# Interface mutations in a minibinder against guanylate kinase

Target, guanylate kinase: MNKVVILSAPSGAGKTTIVHALLQAGLPLGFSISATSRPAREHETNGVDYYFFTVEDFKEKIAHHEFIEWEEVYDGLFYGTLKTELERVWKSGQAIVFDVDVKGGVNLKKHFSETALSIFIQPPSVKELEKRLRNRKTETEESIKKRIDRARYELGFASQFDVVVVNDNLEEAVNKANNLVKDFLAK

Starting minibinder: ELTPEEERELDEFDREEQRFIREHAERTGNPRQNRDFRQFYHQLRREFLLTGFDESELEFLEQLNQ

Structure prediction before any mutation:
Amino acid sequence: MNKVVILSAPSGAGKTTIVHALLQAGLPLGFSISATSRPAREHETNGVDYYFFTVEDFKEKIAHHEFIEWEEVYDGLFYGTLKTELERVWKSGQAIVFDVDVKGGVNLKKHFSETALSIFIQPPSVKELEKRLRNRKTETEESIKKRIDRARYELGFASQFDVVVVNDNLEEAVNKANNLVKDFLAK
Amino acid sequence: ELTPEEERELDEFDREEQRFIREHAERTGNPRQNRDFRQFYHQLRREFLLTGFDESELEFLEQLNQ
Repeated sequence: MNKVVILSAPSGAGKTTIVHALLQAGLPLGFSISATSRPAREHETNGVDYYFFTVEDFKEKIAHHEFIEWEEVYDGLFYGTLKTELERVWKSGQAIVFDVDVKGGVNLKKHFSETALSIFIQPPSVKELEKRLRNRKTETEESIKKRIDRARYELGFASQFDVVVVNDNLEEAVNKANNLVKDFLAK
Repeated sequence: ELTPEEERELDEFDREEQRFIREHAERTGNPRQNRDFRQFYHQLRREFLLTGFDESELEFLEQLNQ
């Protein structure tokens, strides 16, 4: 079954910890190998770290609709996911996991529809995040405002996801995410 | 072409990623799981470039959930 799990989280939600727990749960999940237009670094291997393409080759693949999704994050710096990479992960018997920003998550859910489960990981609250930032006493008002504004913007996308997991208690949030994914994969 | 500042940010992220992968591999001993964590970290790097998160914000967010 060609299944997809989509994870998005606003600033302050703790997505990293929850994803680590999901990967350690032994579920049949696999992350895609991203494609990029940047050159490989000395320690990186094509087809392991990334699929590395020249800018010209990447643009040609865009024109031929070879990516399920892609972005130009800086001029000449592209990232994307090849359609062939989806097939590789599915053939290994795994559902594919996407960790993407909120807009990317909504777009992927539209594309995959019922073959995808989209999960929005929500922080305890914007109010609690603000309280924590102010208590650190090293944060500027500008930094706090930037983080709060970003969190509010991203929270506006929550209703467009299949499920919201509130990370107020980490153990509970991990258990809920794990069970949601396990139940979805069993269908 | 990347600016010098953008190059420094990517280099710093790369060094943090390599440290994380090494420490995780030592703790788990599971090559498949380590590969998946590496790819997750690559997707976080992409989000960082898109959203303007710096590495201190990533560390801060992780601390909120520990």

The structures and binding effects described here, however plausible, were computed and not measured.

## The helical face around target Thr16 and His20

Scoring p.Phe20Tyr/p.Gln33Phe/p.Phe60Asp suggested better binding than the starting design. Binder Gln33, in helix 2, had hydrogen-bonded to the backbone of target Leu23 and touched Gln24; Phe33 spread its nonpolar ring across target His20, Leu23 and Gln24. In helix 3, Asp60 lay against target Thr16, whereas Phe60 had met Arg136. Binder position 20, in helix 1, lost steady contact with target His20, while binder Arg32 gained a hydrogen bond to the backbone of target Leu27. No single mutation could be credited, and all three entered the template, the best design so far.

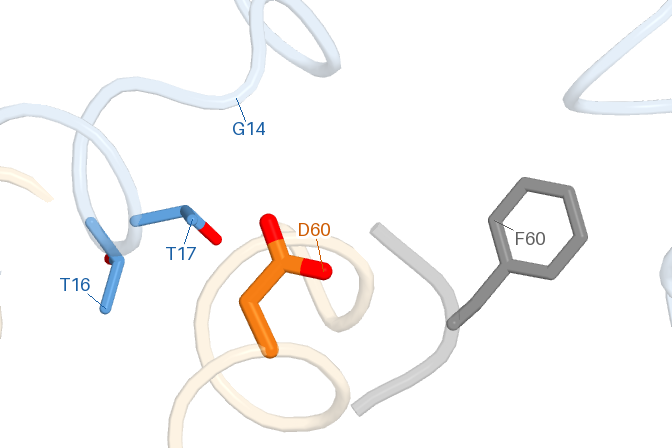
Position of p.Phe60Asp near target Gly14, Thr16 and Thr17, with the old binder overlaid on the new pose (old side chain gray, new orange, target residues blue). Dashes in these pictures mark polar contacts in a single prediction; the text goes by what most predictions agree on, which may be fewer bonds.

## Helix 1 and the start of helix 2

Following p.Glu6Gln/p.Asp14Ser/p.Gln18Ser, the target was predicted to be bound far worse than by the template. Along binder helix 1, Glu6 had rested on target Tyr74, Asp14 had formed a salt bridge with target Arg41, and both Asp14 and Gln18 had hydrogen-bonded to target His43. The mutant could not be placed reliably on the target. Serine is short and neutral, so lost reach and charge may both have contributed.

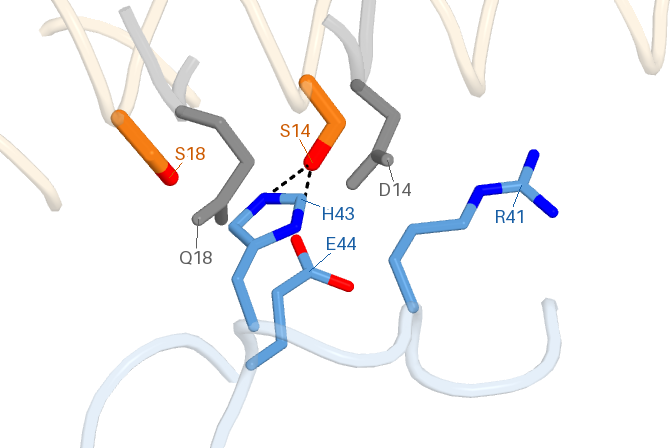
Binder p.Asp14Ser/p.Gln18Ser beside target Arg41, His43 and Glu44.

Against the template, p.Glu1Asn/p.Gln18Arg/p.Arg32Val likely lost heavily on predicted binding. Binder Glu1 had only grazed target Asp75, but Gln18 had hydrogen-bonded to target His43, and Arg32 to the target backbone at Leu27 and Leu29. Valine has no side-chain donors for such bonds, and arginine at position 18 added bulk and charge. Without a dependable model of the complex, neither explanation could be confirmed.

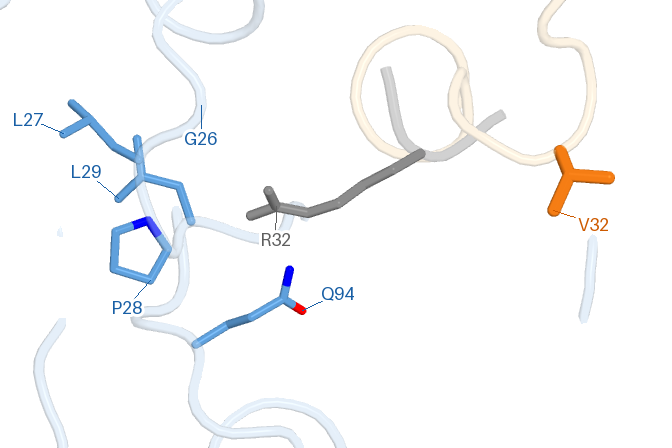
Binder p.Arg32Val, overlaid on the template pose, with target Leu27, Pro28, Leu29 and Gln94.

## The length of helix 2

The p.Phe33Met/p.Arg46Pro/p.Asp54Asn mutant was expected to bind far less avidly than the template. Binder Arg46 had paired with target Glu69 and leaned on Tyr79, Phe33 had covered the patch around target Leu23, and the loop residue Asp54 had scarcely reached target Arg147. No clear binding mode emerged. Proline was a plausible cause, since it removes the charge and interrupts helical hydrogen bonding, but it was not tested alone.

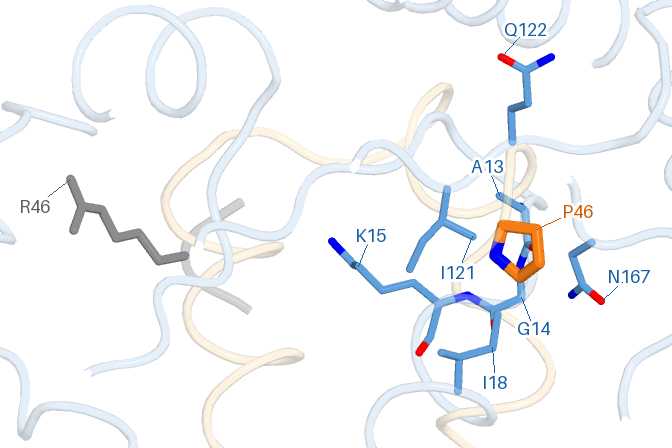
Binder p.Arg46Pro, overlaid on the template pose, with target residues including Ala13, Gly14, Lys15 and Ile18.

In silico, the affinity of the p.Asp36Asn mutant declined sharply relative to the template. Binder Asp36 had sat against target Leu23, and the mutant had no trustworthy placement. Asparagine is nearly the same size as aspartate but is neutral and can donate hydrogen bonds. The contact with a leucine did not explain so large an effect in this template.

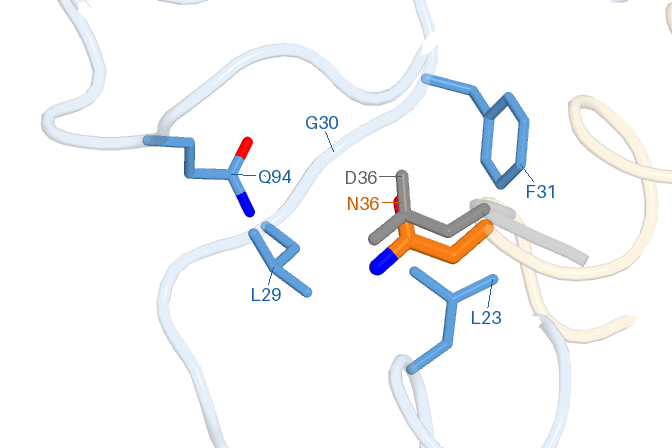
Binder p.Asp36Asn among target Leu23, Leu29, Gly30 and Phe31.

Scoring p.Phe33Ala/p.Phe40Asp/p.Glu57Leu suggested much poorer binding. Binder Phe40 had nestled among target Thr16, Val19, Phe31 and Asp99, while Glu57 in helix 3 had only brushed Thr16. The mutant's position was uncertain, but aspartate at 40 would have brought a negative charge into a partly nonpolar site beside another carboxylate. Alanine at 33 would also have left much of the target's Leu23 patch uncovered.

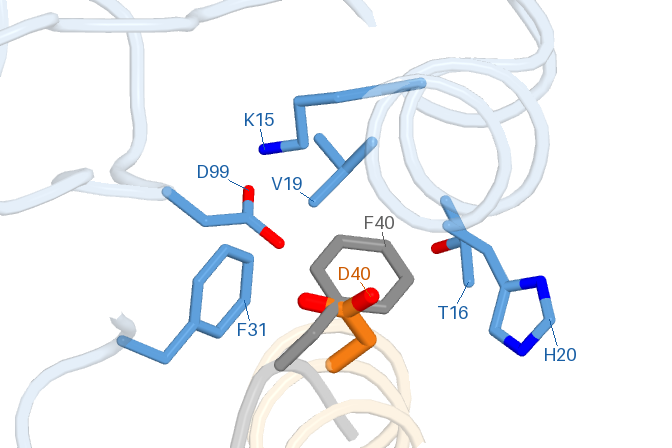
Binder p.Phe40Asp with target Lys15, Thr16, Val19, Phe31 and Asp99.

Following p.Asp14Asn/p.Arg38Glu/p.Gln39Ser, modelled binding was far worse than for the template. Binder Asp14 and Arg38 had formed salt bridges with target Arg41 and Asp49, respectively. Binder Gln39 had contacted target Phe31 and Ile33 and hydrogen-bonded to the Val48 backbone. No reliable complex was obtained; neutralizing one ion pair, making the other repulsive and shortening residue 39 could each have been costly.

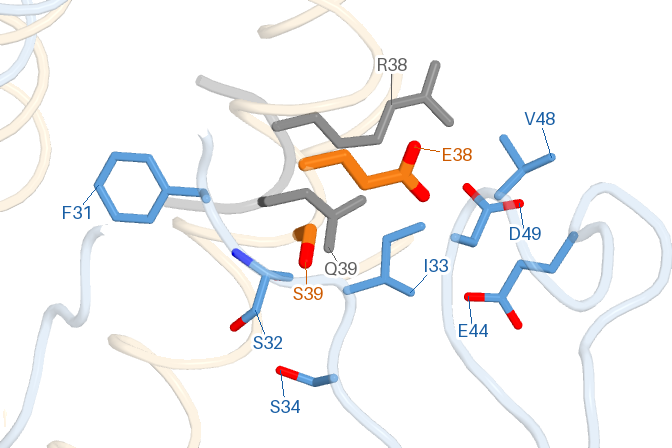
Binder p.Arg38Glu/p.Gln39Ser, overlaid on the template pose, with target Phe31, Ile33, Val48 and Asp49.

## Helices 2 and 3 near target Thr16

Against the template, the reversion p.Asp60Phe likely lost by a wide margin on computed binding. Binder Asp60 had lain against target Thr16, and restoring phenylalanine left the binding mode unresolved. With binder Tyr20 and Phe33 present, this position therefore appeared to prefer a small acidic side chain to a large aromatic one, although size and charge were not separated.

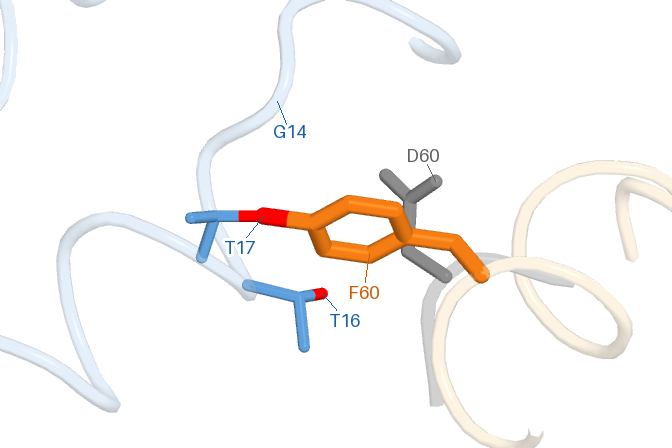
Binder p.Asp60Phe next to target Gly14, Thr16 and Thr17.

The p.Gln18His/p.Phe40Met/p.Glu57Tyr mutant was predicted to bind much less avidly than the template. It altered the binder's hydrogen-bond partner for target His43, replaced the ring lying on target Val19 and Phe31 with a flexible chain, and put a bulky ring where Glu57 had skimmed target Thr16. Its own contacts could not be assigned with confidence, nor the loss apportioned.

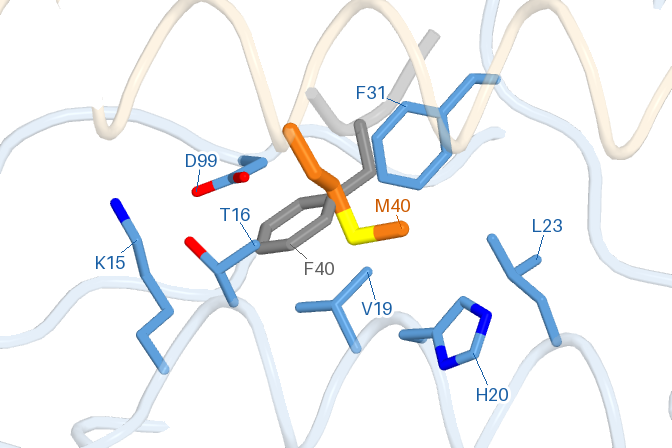
Binder p.Phe40Met among target Thr16, Val19, His20, Leu23, Phe31 and Asp99.

In silico, the affinity of p.Leu44Asn/p.Ser56Asp/p.Glu57Asp fell far below that of the template. The original binder residues had made only marginal contacts: Leu44 with target Lys15, Thr16 and Asp99, Ser56 with target Ser11, Gly12 and Arg147, and Glu57 with target Thr16. These did little to explain why the mutant lacked a well-defined fit. Asparagine and aspartate generally favor helices less than leucine and glutamate, so the binder's own structure may have suffered.

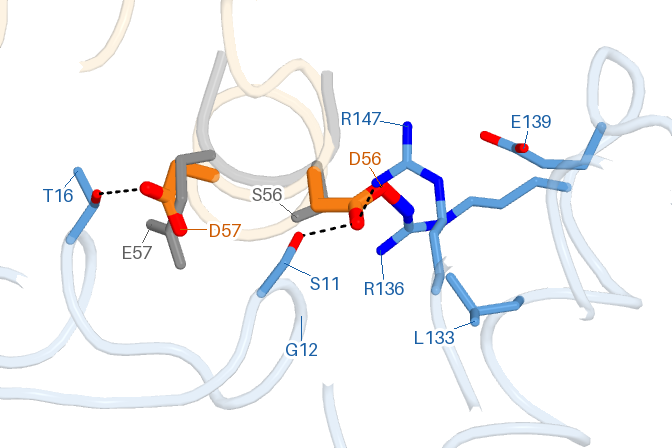
Binder p.Ser56Asp/p.Glu57Asp near target Ser11, Gly12, Thr16 and Arg147.

Scoring p.Asn34Val suggested better binding to the target. Neither asparagine nor valine at this helix 2 position touched the target consistently, although binder Gln39 gained a hydrogen bond to the backbone of target Asp49. The benefit was presumably indirect, perhaps through the way helix 2 sat within the binder. Val34 was carried into the template.

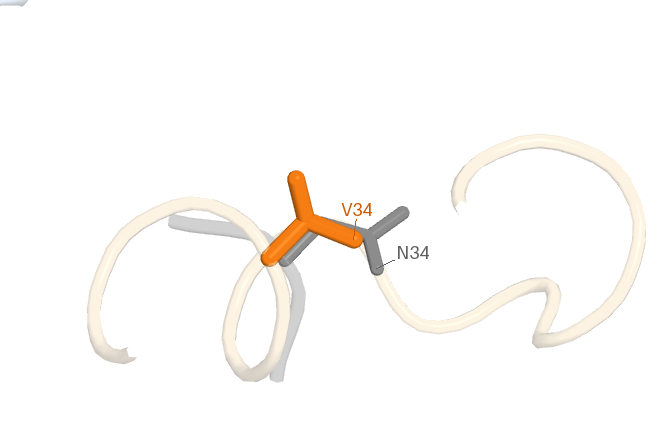
Binder p.Asn34Val, with no target residue near enough to be drawn.

Following p.Asp60Phe in this updated template, the target was again predicted to be bound far worse. Binder Asp60 had still rested on target Thr16, and the mutant again found no convincing orientation. Val34 thus did not appear to relax the preference at position 60.

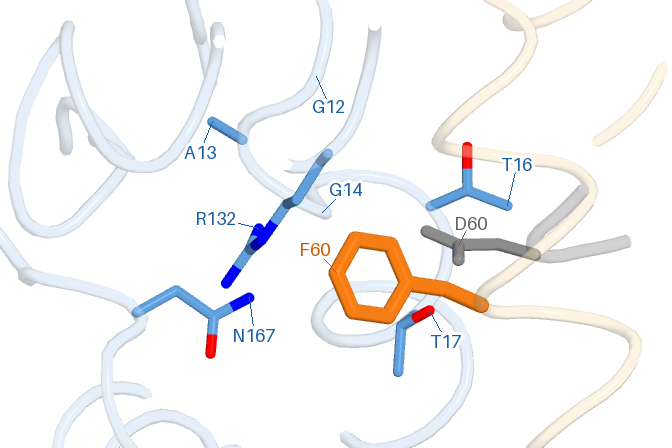
Binder p.Asp60Phe with target Gly14, Thr16, Thr17 and Arg132.

## Contacts around target Phe31, Asp99 and Arg132

Against the template, p.Phe33Leu/p.Asp36Asn/p.Glu47Gln likely won on predicted binding. Binder Glu47 had formed a salt bridge with target Lys15 but lay close to the negative charge of Asp99. Neutral Gln47 hydrogen-bonded to both and contacted target Val100 and Asp101, plausibly relieving repulsion. Binder Leu33 kept the contacts with target Leu23 and Gln24 but not His20. Binder Asn36 retained the hydrogen bond that Asp36 had by then made to the backbone of target Phe31 and added one to that of Leu29. Elsewhere, binder Glu59 gained contact with target Arg136, and Leu49 lost it with target Tyr74.

All three mutations were retained. Because p.Asp36Asn alone had been strongly unfavorable in an earlier template, its effect either depended on its neighbors or was outweighed here.

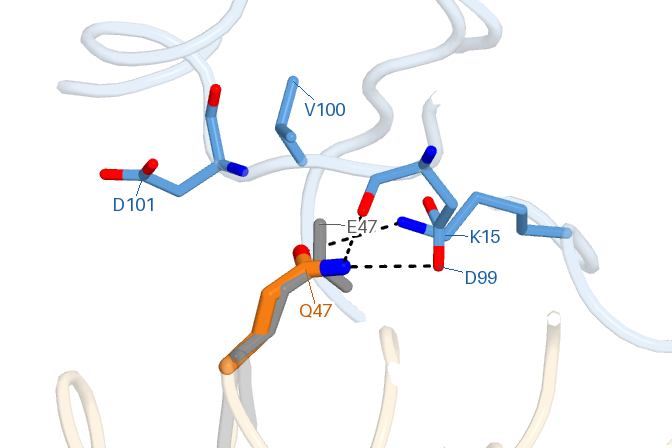
Binder p.Glu47Gln with target Lys15, Asp99, Val100 and Asp101.

The p.Phe53Met/p.Glu57Gln/p.Asp60Phe mutant was expected to bind far less avidly than the new template. There, binder Asp60 had formed a salt bridge with target Arg132 as well as touching Thr16, Glu57 had hydrogen-bonded to target Thr16, and the Phe53 backbone had bonded to target Arg147. The mutant could not be positioned with certainty. Phenylalanine cannot make that salt bridge, and the result agreed with both single reversions, though the other mutations may have contributed.

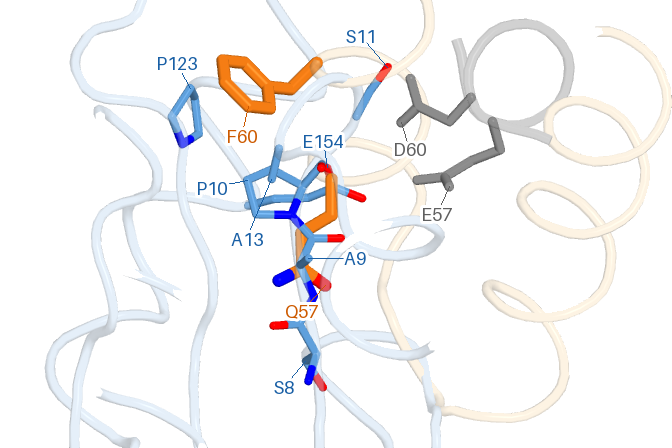
Binder p.Glu57Gln/p.Asp60Phe, overlaid on the template pose, with target residues including Ser8, Pro10, Ser11 and Glu154.

In silico, the affinity of the single p.Phe40Met mutant declined steeply relative to the template. Binder Met40 still touched target Val19 and Phe31, but exchanged Thr16 and Asp99 for His20 and Leu23. Packing was also lost between binder Tyr20 and target His20, binder Gln47 and target Asp99, and binder Glu59 and target Arg136. Hydrophobicity alone thus seemed insufficient; the rigid, flat ring probably helped to seat the surrounding interface.

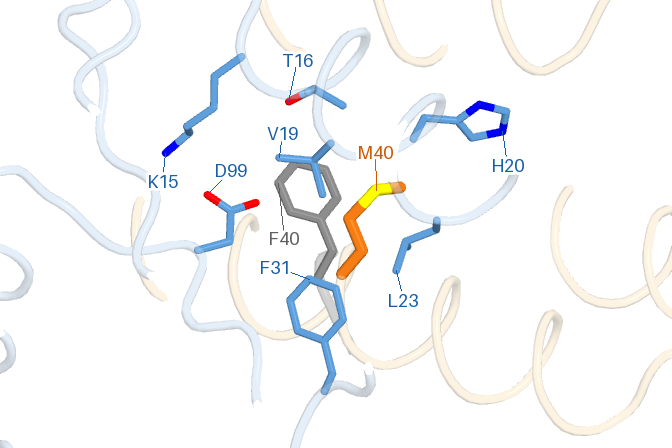
Binder p.Phe40Met beside target Thr16, Val19, His20, Leu23, Phe31 and Asp99.

## The interface as a whole

The best design carried p.Phe20Tyr/p.Gln33Leu/p.Asn34Val/p.Asp36Asn/p.Glu47Gln/p.Phe60Asp. It had a confidently modelled interface and was predicted to bind far better than the starting design.

Final minibinder: ELTPEEERELDEFDREEQRYIREHAERTGNPRLVRNFRQFYHQLRRQFLLTGFDESELEDLEQLNQ

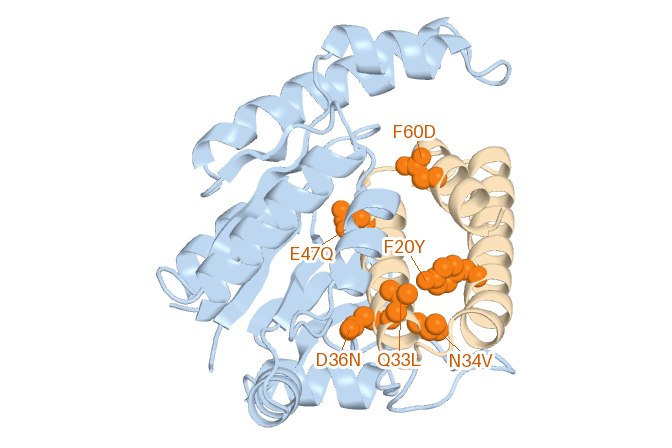
The whole final complex, with the target pale blue, the binder pale orange and side chains that differ from the start as orange spheres.

The predictions favored an interface carried by binder helix 2 and supported by acidic residues in helix 3. Single mutations gave the clearest preferences: an aromatic ring at 40 against target Val19 and Phe31, aspartate at 60 near target Thr16 and Arg132, and valine over asparagine at the noncontacting position 34. Combined mutations supported, less directly, a sizeable nonpolar residue at 33 against target Leu23 and a neutral amide at 47 between target Lys15 and Asp99. Asparagine at 36 was favored only in the company of binder Leu33, Val34 and Gln47.

The favored design also kept binder Asp14, Arg38 and Arg46 opposite target Arg41, Asp49 and Glu69, respectively, and the long polar side chains of Arg32 and Gln39 against the target backbone, although none was tested alone. The predictions argued most clearly against methionine at 40 and phenylalanine at 60, and more tentatively against an acid at 40, proline within helix 2, and shortening, neutralizing or reversing those charged and polar partners.